Designing a nanobody against a mannose-specific IIA component

How can a binder cover exposed leucines on a helix while accommodating the charged side chains and backbone groups around them? Burying hydrocarbon is generally favorable, but a polar group that loses its water needs a new partner. This site on the mannose-specific IIA component of a Selenomonadales phosphotransferase system poses both demands.

Target sequence: MVGVLLTSHGELCKQLMESSAMIAGTAMQMRAVPLEKGENPEAYKERVRAALLELDTGAGVIVLVDVLGGTPYNTVGFLSRTADIQIITGMNLPMVLSLTLERDESSEICDLVEQVSAGARDGIKVLCRKNKEE

Starting nanobody (VHH) sequence: DVQLVESGGGLVQAGGSLRLSCAASGFTFSKYNMYWGRQAPGKGREWVSGISSNSRLIAYAKSVKGRFTISRDNAKNTLYLQMNNLKPEDTALYYCARSIKNKIGKYYWGQGTQVTVSS

Co-folded model of the target and the binder:
Amino acid sequence: MVGVLLTSHGELCKQLMESSAMIAGTAMQMRAVPLEKGENPEAYKERVRAALLELDTGAGVIVLVDVLGGTPYNTVGFLSRTADIQIITGMNLPMVLSLTLERDESSEICDLVEQVSAGARDGIKVLCRKNKEE
Amino acid sequence: DVQLVESGGGLVQAGGSLRLSCAASGFTFSKYNMYWGRQAPGKGREWVSGISSNSRLIAYAKSVKGRFTISRDNAKNTLYLQMNNLKPEDTALYYCARSIKNKIGKYYWGQGTQVTVSS
């Protein structure tokens, strides 16, 4: 099964997992590693590296990142040189729900990344006078 | 039928070195991430280091980084831990571990090899 790692400045990623679990149940092969306030980036990198080792059981890991260009993003980008990972920025609840509900043993990482990123955008609706096309 | 047999433990003075080995059998060694854990007297089991199946991803606990080196030889089905600059707080029973597919934090454990570091 493809592993999933959620990363963010502070507790956002942990709270997204908790909210997703309330809606869709606890996800398998999923972990959150928040960057703590004042944490040394090298120390954060080691925490992320350890999580990737535990999550990758042979199918690779999808890493969700809160924002492009922050410490979590730069850390995961560096580790992508040596780890089998795919990165999605702009982490939102639709992404986590999609990974909880639609990921199984047969899912391939490249297909899953494409599916989740498209589903994440589709999960954003404007419900005033006009809605996004489905 | 998974078997993990650790060796290389012993008594060593502070500042010394030891090399632990783990002979693996009963599974395709090259397909699994491998780990070292340890348990000091009166404490729970502590994660020490891990290495991916192809050795491209390696991680260490903060307390051992820079002093310990994990490695593996997939042709010999053997996992290694080189321990340098040993300290009394490194005294523990050291375990080899294999991941269980799709079960985070669950491992098959060996029986352990004792490392004792005198001051």
């Amino acid at each position: 099964m493809v592993g999933v790692l959620l990363t963010s400045h502070g507790e956002l990623c942990k709270q997204l997992m908790e909210s997703s679990a309330m809606i869709a149940g606890t996800a398998m092969q999923m972990r959150a590693v928040p960057l703590e306030k004042g944490e040394n980036p090298e120390a954060y990198k080691e925490r992320v590296r350890a999580a990737l080792l535990e999550l990758d059981t042979g199918a690779g890991v999808i890493v969700l990142v809160d924002v492009l260009g922050g410490t979590p993003y730069n850390t995961v980008g560096f580790l992508s040189r040596t780890a089998d990972i795919q990165i999605i920025t702009g982490m939102n609840l639709p992404m986590v729900l999609s990974l909880t509900l639609e990921r199984d043993e047969s899912s391939e990482i490249c297909d899953l990344v494409e599916q989740v990123s498209a589903g994440a955008r589709d999960g954003i609706k404007v419900l005033c006078r006009k809605n996004k096309e489905e | 039928d998974v078997q993990l047999v650790e060796s290389g433990g012993g008594l060593v003075q502070a500042g010394g070195s030891l090399r632990l080995s783990c002979a693996a059998s009963g599974f395709t060694f090259s397909k699994y991430n491998m780990y070292w854990g340890r348990q000091a007297p009166g404490k729970g089991r502590e994660w020490v280091s891990g290495i991916s199946s192809n050795s491209r991803l390696i991680a260490y606990a903060k307390s051992v980084k820079g002093r310990f080196t994990i490695s593996r030889d997939n042709a010999k089905n053997t996992l290694y831990l080189q321990m340098n600059n040993l300290k009394p707080e490194d005294t523990a029973l050291y375990y080899c571990a294999r991941s269980i597919k799709n079960k985070i934090g669950k491992y098959y454990w060996g029986q352990g090899t004792q490392v004792t570091v005198s001051s």

All structures and binding effects here are inferred by computation, not observed in experiments. Numbering runs sequentially along each chain rather than following an antibody scheme. Every substitution is in the binder, and each mutant is built on and compared with the reference, the best design so far.

At the start, binder Asn33, Tyr35, Trp47, Leu57, Ala59 and Lys65 meet the target helix bearing Glu46, Arg49, Ala50 and Leu53. CDR3 reaches target Met1, Gln29, Leu55 and Glu105.

1. Leu57Phe underperforms the starting design in silico. In CDR2, leucine rests against target Arg49, Leu52, Leu53 and Ala83, whereas the mutant has no reliable modelled placement. A rigid ring may fit this patch less well than a smaller, branched side chain.

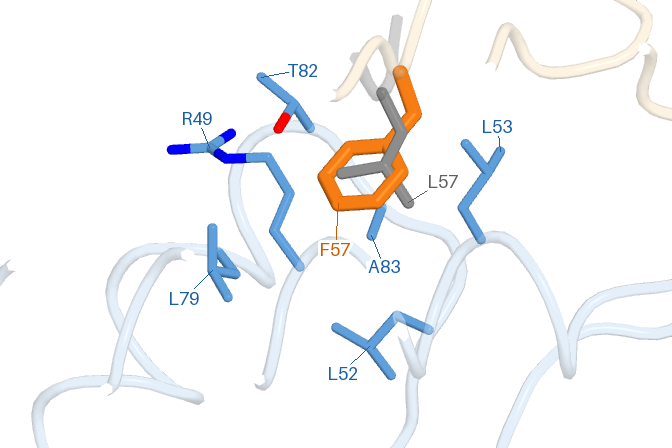
Binder Leu57Phe near target Arg49, Leu52, Leu53 and Ala83, with the old side chain gray, the new one orange and target residues blue. The close-ups each come from a single predicted structure, whose polar contacts are dashed; the text counts only contacts that most of the models share.

2. Tyr35Phe gives a large predicted gain and becomes the reference. The CDR1 tyrosine hydrogen-bonds to the backbone of target Leu53, while phenylalanine lies against that residue. The backbone of binder Tyr60 also gains a hydrogen bond to target Glu46. Burying the hydroxyl plausibly costs more than its bond repays.

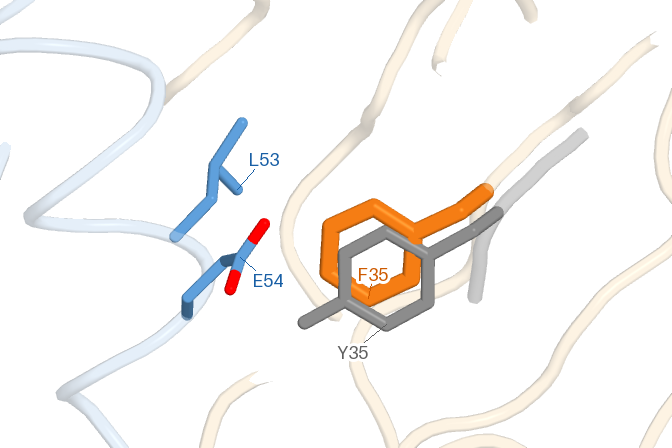
Tyr35Phe beside target Leu53 and Glu54.

3. Ala59Phe + Gly105Gln is computed to be strongly unfavorable. Binder Ala59 sits against target Arg49 and Ala50, and binder Gly105 grazes target Arg31 and Glu54. With both enlarged, no dependable complex emerges. Crowding is a reasonable inference, but either substitution could be responsible.

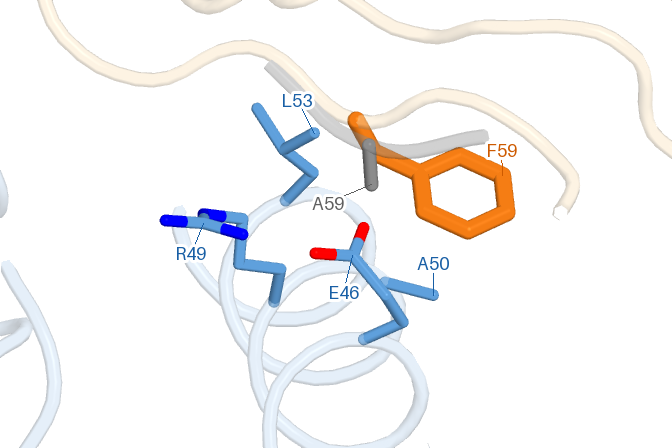
Ala59Phe with target Glu46, Arg49, Ala50 and Leu53.

4. Ser99Gln outperforms the reference in silico and is carried forward. This CDR3 serine has no stable partner, but glutamine lies against target Glu54 and hydrogen-bonds to its backbone, so the extra reach probably helps. The backbone of binder Ile104 gains a bond to target Gln29, while binder Tyr60 loses its bond to target Glu46.

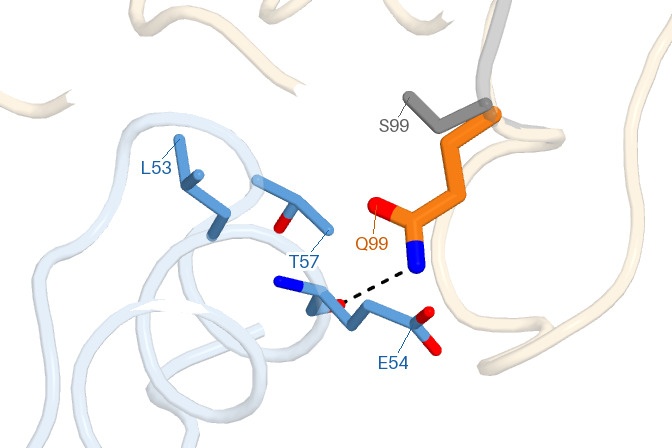
Ser99Gln near target Leu53, Glu54 and Thr57.

5. Gly50Tyr brings a large predicted loss. The CDR2 glycine only brushes target Leu53, and the mutant cannot be placed with confidence. A light contact need not mean spare room: there may be no space for a ring.

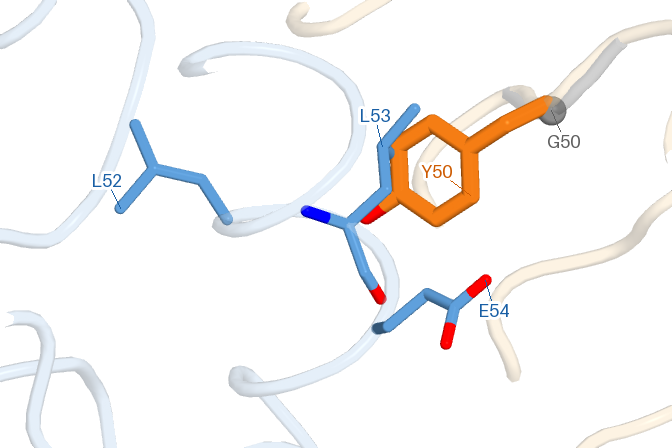
Gly50Tyr laid onto the reference pose, beside target Leu52, Leu53 and Glu54.

6. Ser53Arg + Ile104Leu is computed to be favorable, and both substitutions enter the reference. In CDR2, arginine forms a salt bridge with target Asp56, where serine has no lasting contact. In CDR3, leucine keeps isoleucine's backbone hydrogen bond to target Gln29 and its contacts with target Arg31, Glu54 and Leu55, and adds packing against Gln29. Charge pairing, shape or both may account for the gain.

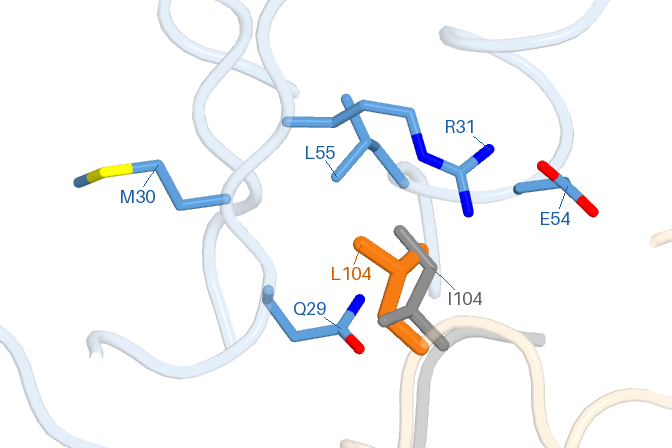
Ile104Leu among target Gln29, Arg31, Glu54 and Leu55.

7. Ile58Pro + Leu104Ile produces a predicted loss. Binder Ile58 in CDR2 hardly engages the helix, whereas the proline backbone accepts a hydrogen bond from target Arg49. However, binder Ile104 lacks leucine's backbone bond to target Gln29 and its contact with target Glu54, and binder Ala59 leaves target Ala50. Proline's rigidity and isoleucine's branching are both possible causes.

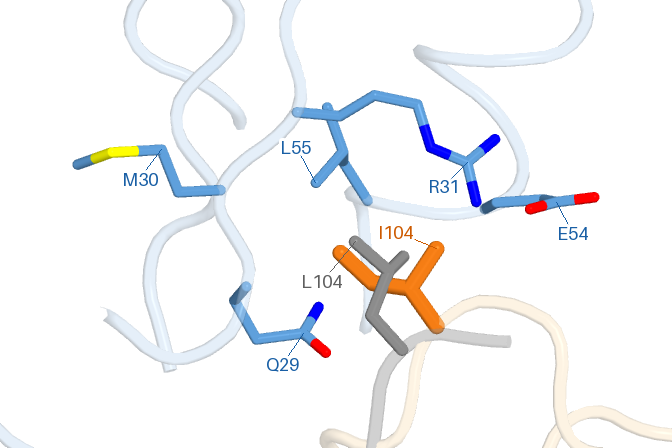
Leu104Ile among target Gln29, Arg31, Glu54 and Leu55.

8. Phe35Ser + Leu104Ser underperforms by a wide margin in silico. Binder position 35 gives up its packing against target Leu53 and Glu54, and binder Ser104 touches only target Gln29. Hydrogen bonds elsewhere are both made and broken. The likely cost is lost nonpolar contact, though it cannot be apportioned between the substitutions.

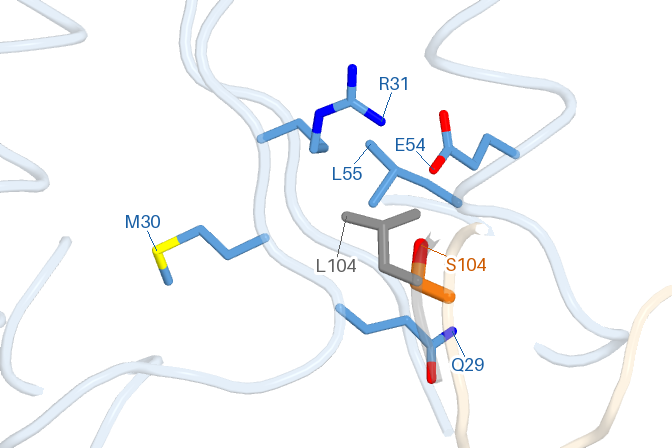
Leu104Ser with target Gln29, Arg31, Glu54 and Leu55.

9. Ile100Val is computed to be about neutral, so the reference stands. Neither CDR3 side chain makes steady contact with the target, which may be why removing one carbon matters little. Binder Leu104 stops packing against target Gln29 without an evident penalty.

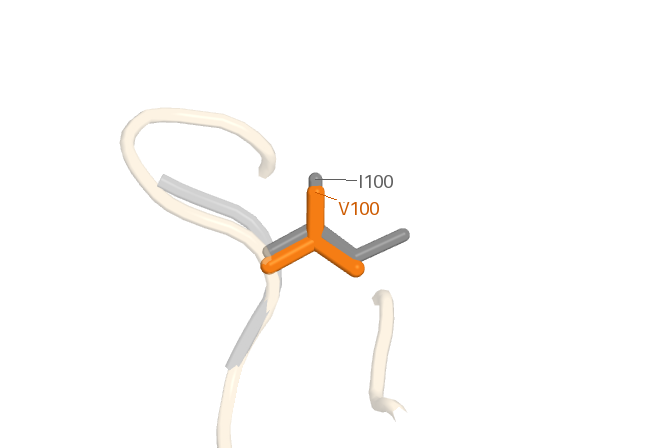
Ile100Val, with no target residue near enough to draw.

10. Leu104Asn leads to a large predicted loss. Asparagine preserves the backbone bond to target Gln29 and contact with target Arg31, but no longer packs against target Gln29, Glu54 or Leu55. Because the side chains are similar in size, this single substitution suggests that nonpolar character matters here.

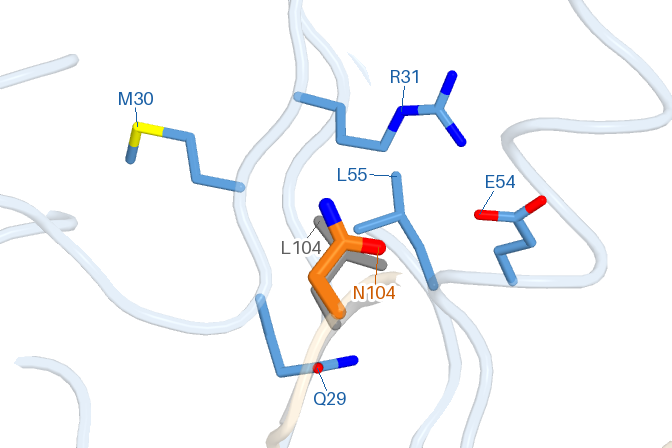
Leu104Asn near target Gln29, Arg31, Glu54 and Leu55.

11. Ser52Thr is computed to be highly unfavorable. The CDR2 serine skims target Leu53, while threonine packs against it, and binder Tyr60 loses its bond to target Glu46. The added methyl may shift the binder, but these contacts do not explain so large an effect.

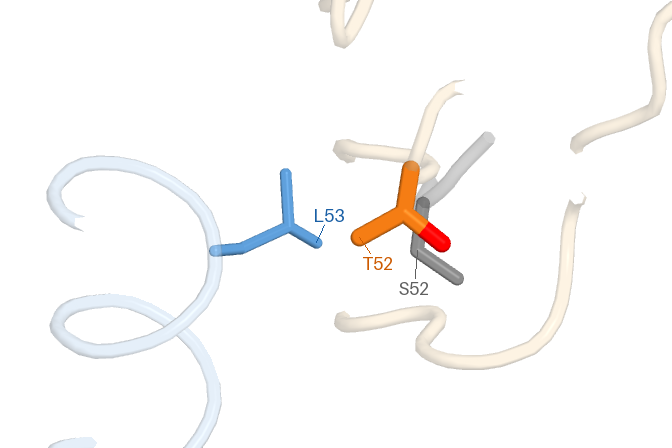
Ser52Thr beside target Leu53.

12. Asn102Arg underperforms in silico. The CDR3 asparagine touches target Met1 and hydrogen-bonds to its backbone and to target Glu105. Arginine makes a salt bridge with that glutamate but leaves the methionine, and binder Leu104 loses its backbone bond to target Gln29. The new charge pair apparently does not repay what it displaces.

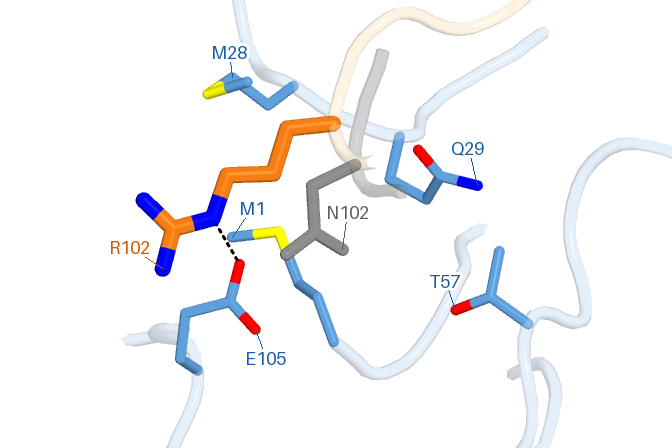
Asn102Arg with target Met1, Gln29 and Glu105.

13. For Ala59Leu + Leu104Phe, the predicted loss is large. In the reference, alanine fits against target Arg49 and Ala50, and leucine against target Gln29, Arg31, Glu54 and Leu55. The mutant yields no trustworthy arrangement. Excess bulk at binder position 59 would agree with mutant 3, but neither mutant isolates it.

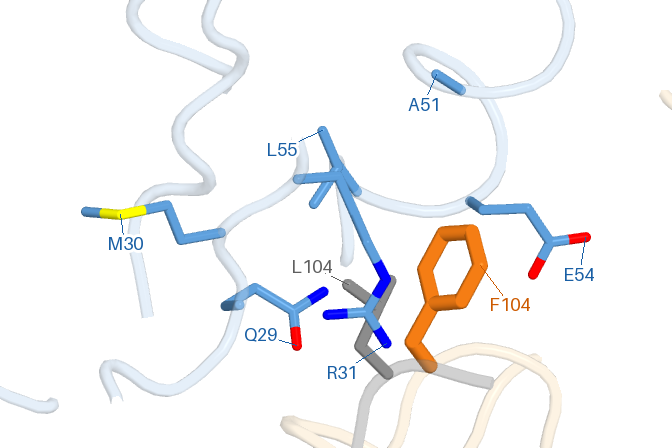
Leu104Phe among target Gln29, Arg31, Ala51, Glu54 and Leu55.

14. Arg53Ser + Leu104Val is computed to be unfavorable. Serine forfeits the salt bridge to target Asp56. The shorter valine keeps most of leucine's contacts but no longer reaches target Leu55. Either missing interaction could explain the result.

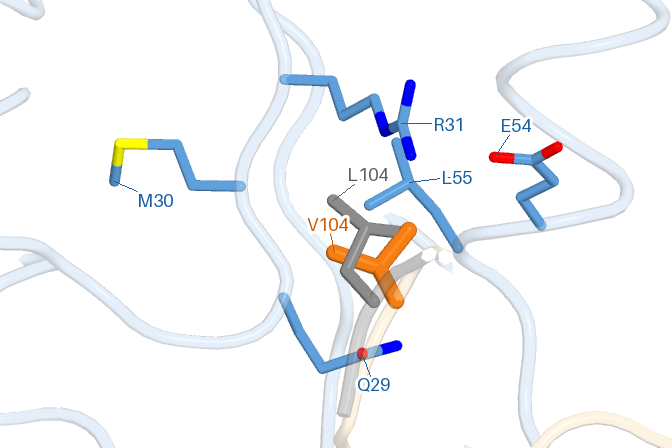
Leu104Val with target Gln29, Arg31, Glu54 and Leu55.

15. Asn102Tyr roughly matches the reference in silico and is not retained. Tyrosine keeps the bond to the backbone of target Met1 and spreads over target Met1, Met28, Thr57 and Glu105. The hydrogen bond to that glutamate disappears, as does the one between binder Leu104 and target Gln29. Broader packing may offset these losses.

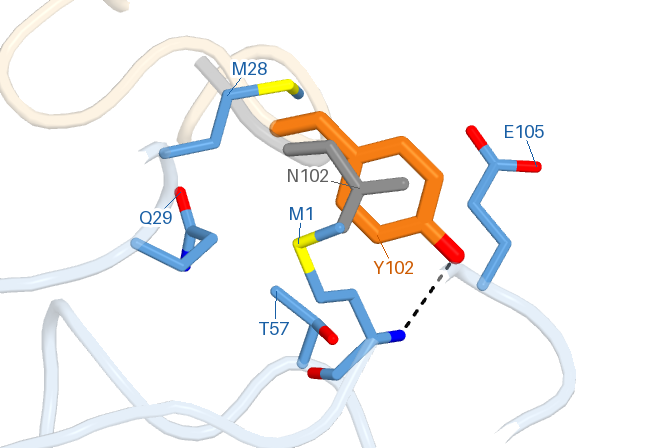
Asn102Tyr near target Met1, Met28, Thr57 and Glu105.

16. Phe35Tyr results in a large predicted loss. Tyrosine still touches target Leu53 and again bonds to its backbone, but neither it nor binder Gln99 now packs against target Glu54. Binder Tyr60 also loses its bond to target Glu46. This mirrors mutant 2 and suggests that accommodating the hydroxyl disturbs the surrounding fit.

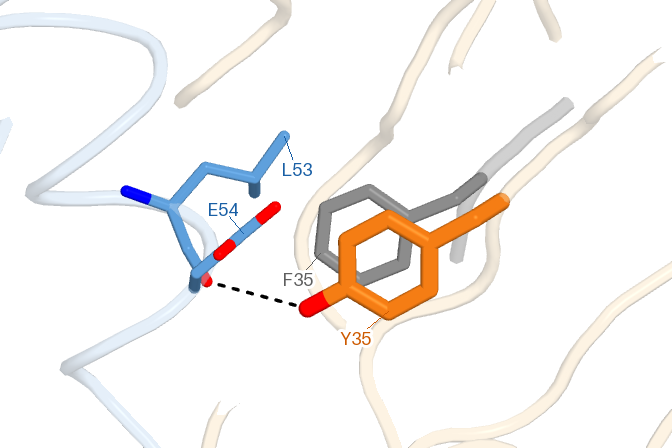
Phe35Tyr beside target Leu53 and Glu54.

The best design overall is mutant 6, which carries Tyr35Phe + Ser53Arg + Ser99Gln + Ile104Leu. It far outperforms the start in silico, and its interface is predicted with confidence.

Final sequence: DVQLVESGGGLVQAGGSLRLSCAASGFTFSKYNMFWGRQAPGKGREWVSGISRNSRLIAYAKSVKGRFTISRDNAKNTLYLQMNNLKPEDTALYYCARQIKNKLGKYYWGQGTQVTVSS

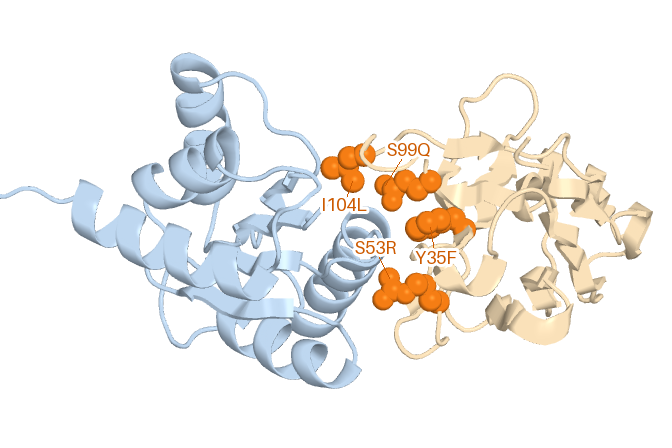
The final complex, with the target pale blue, the binder pale orange and side chains that differ from the start as orange spheres.

What, then, does this target want? The predictions favor nonpolar side chains at two binder positions: phenylalanine at 35, against target Leu53 and Glu54, and leucine at 104, among target Gln29, Arg31, Glu54 and Leu55. Around them, they favor polar groups that reach a partner. Binder Gln99 bonds to the backbone of target Glu54, and binder Arg53 pairs with target Asp56, although its separate contribution is untested. At binder position 102, asparagine and tyrosine both hold the backbone of target Met1 and fare better than arginine.

Along CDR2, the predictions favor keeping Gly50, Ser52, Leu57 and probably Ala59. They argue against added bulk at those positions, a ring hydroxyl at 35 and a polar side chain at 104. A new hydrogen bond or salt bridge appears worthwhile only when the neighboring fit survives.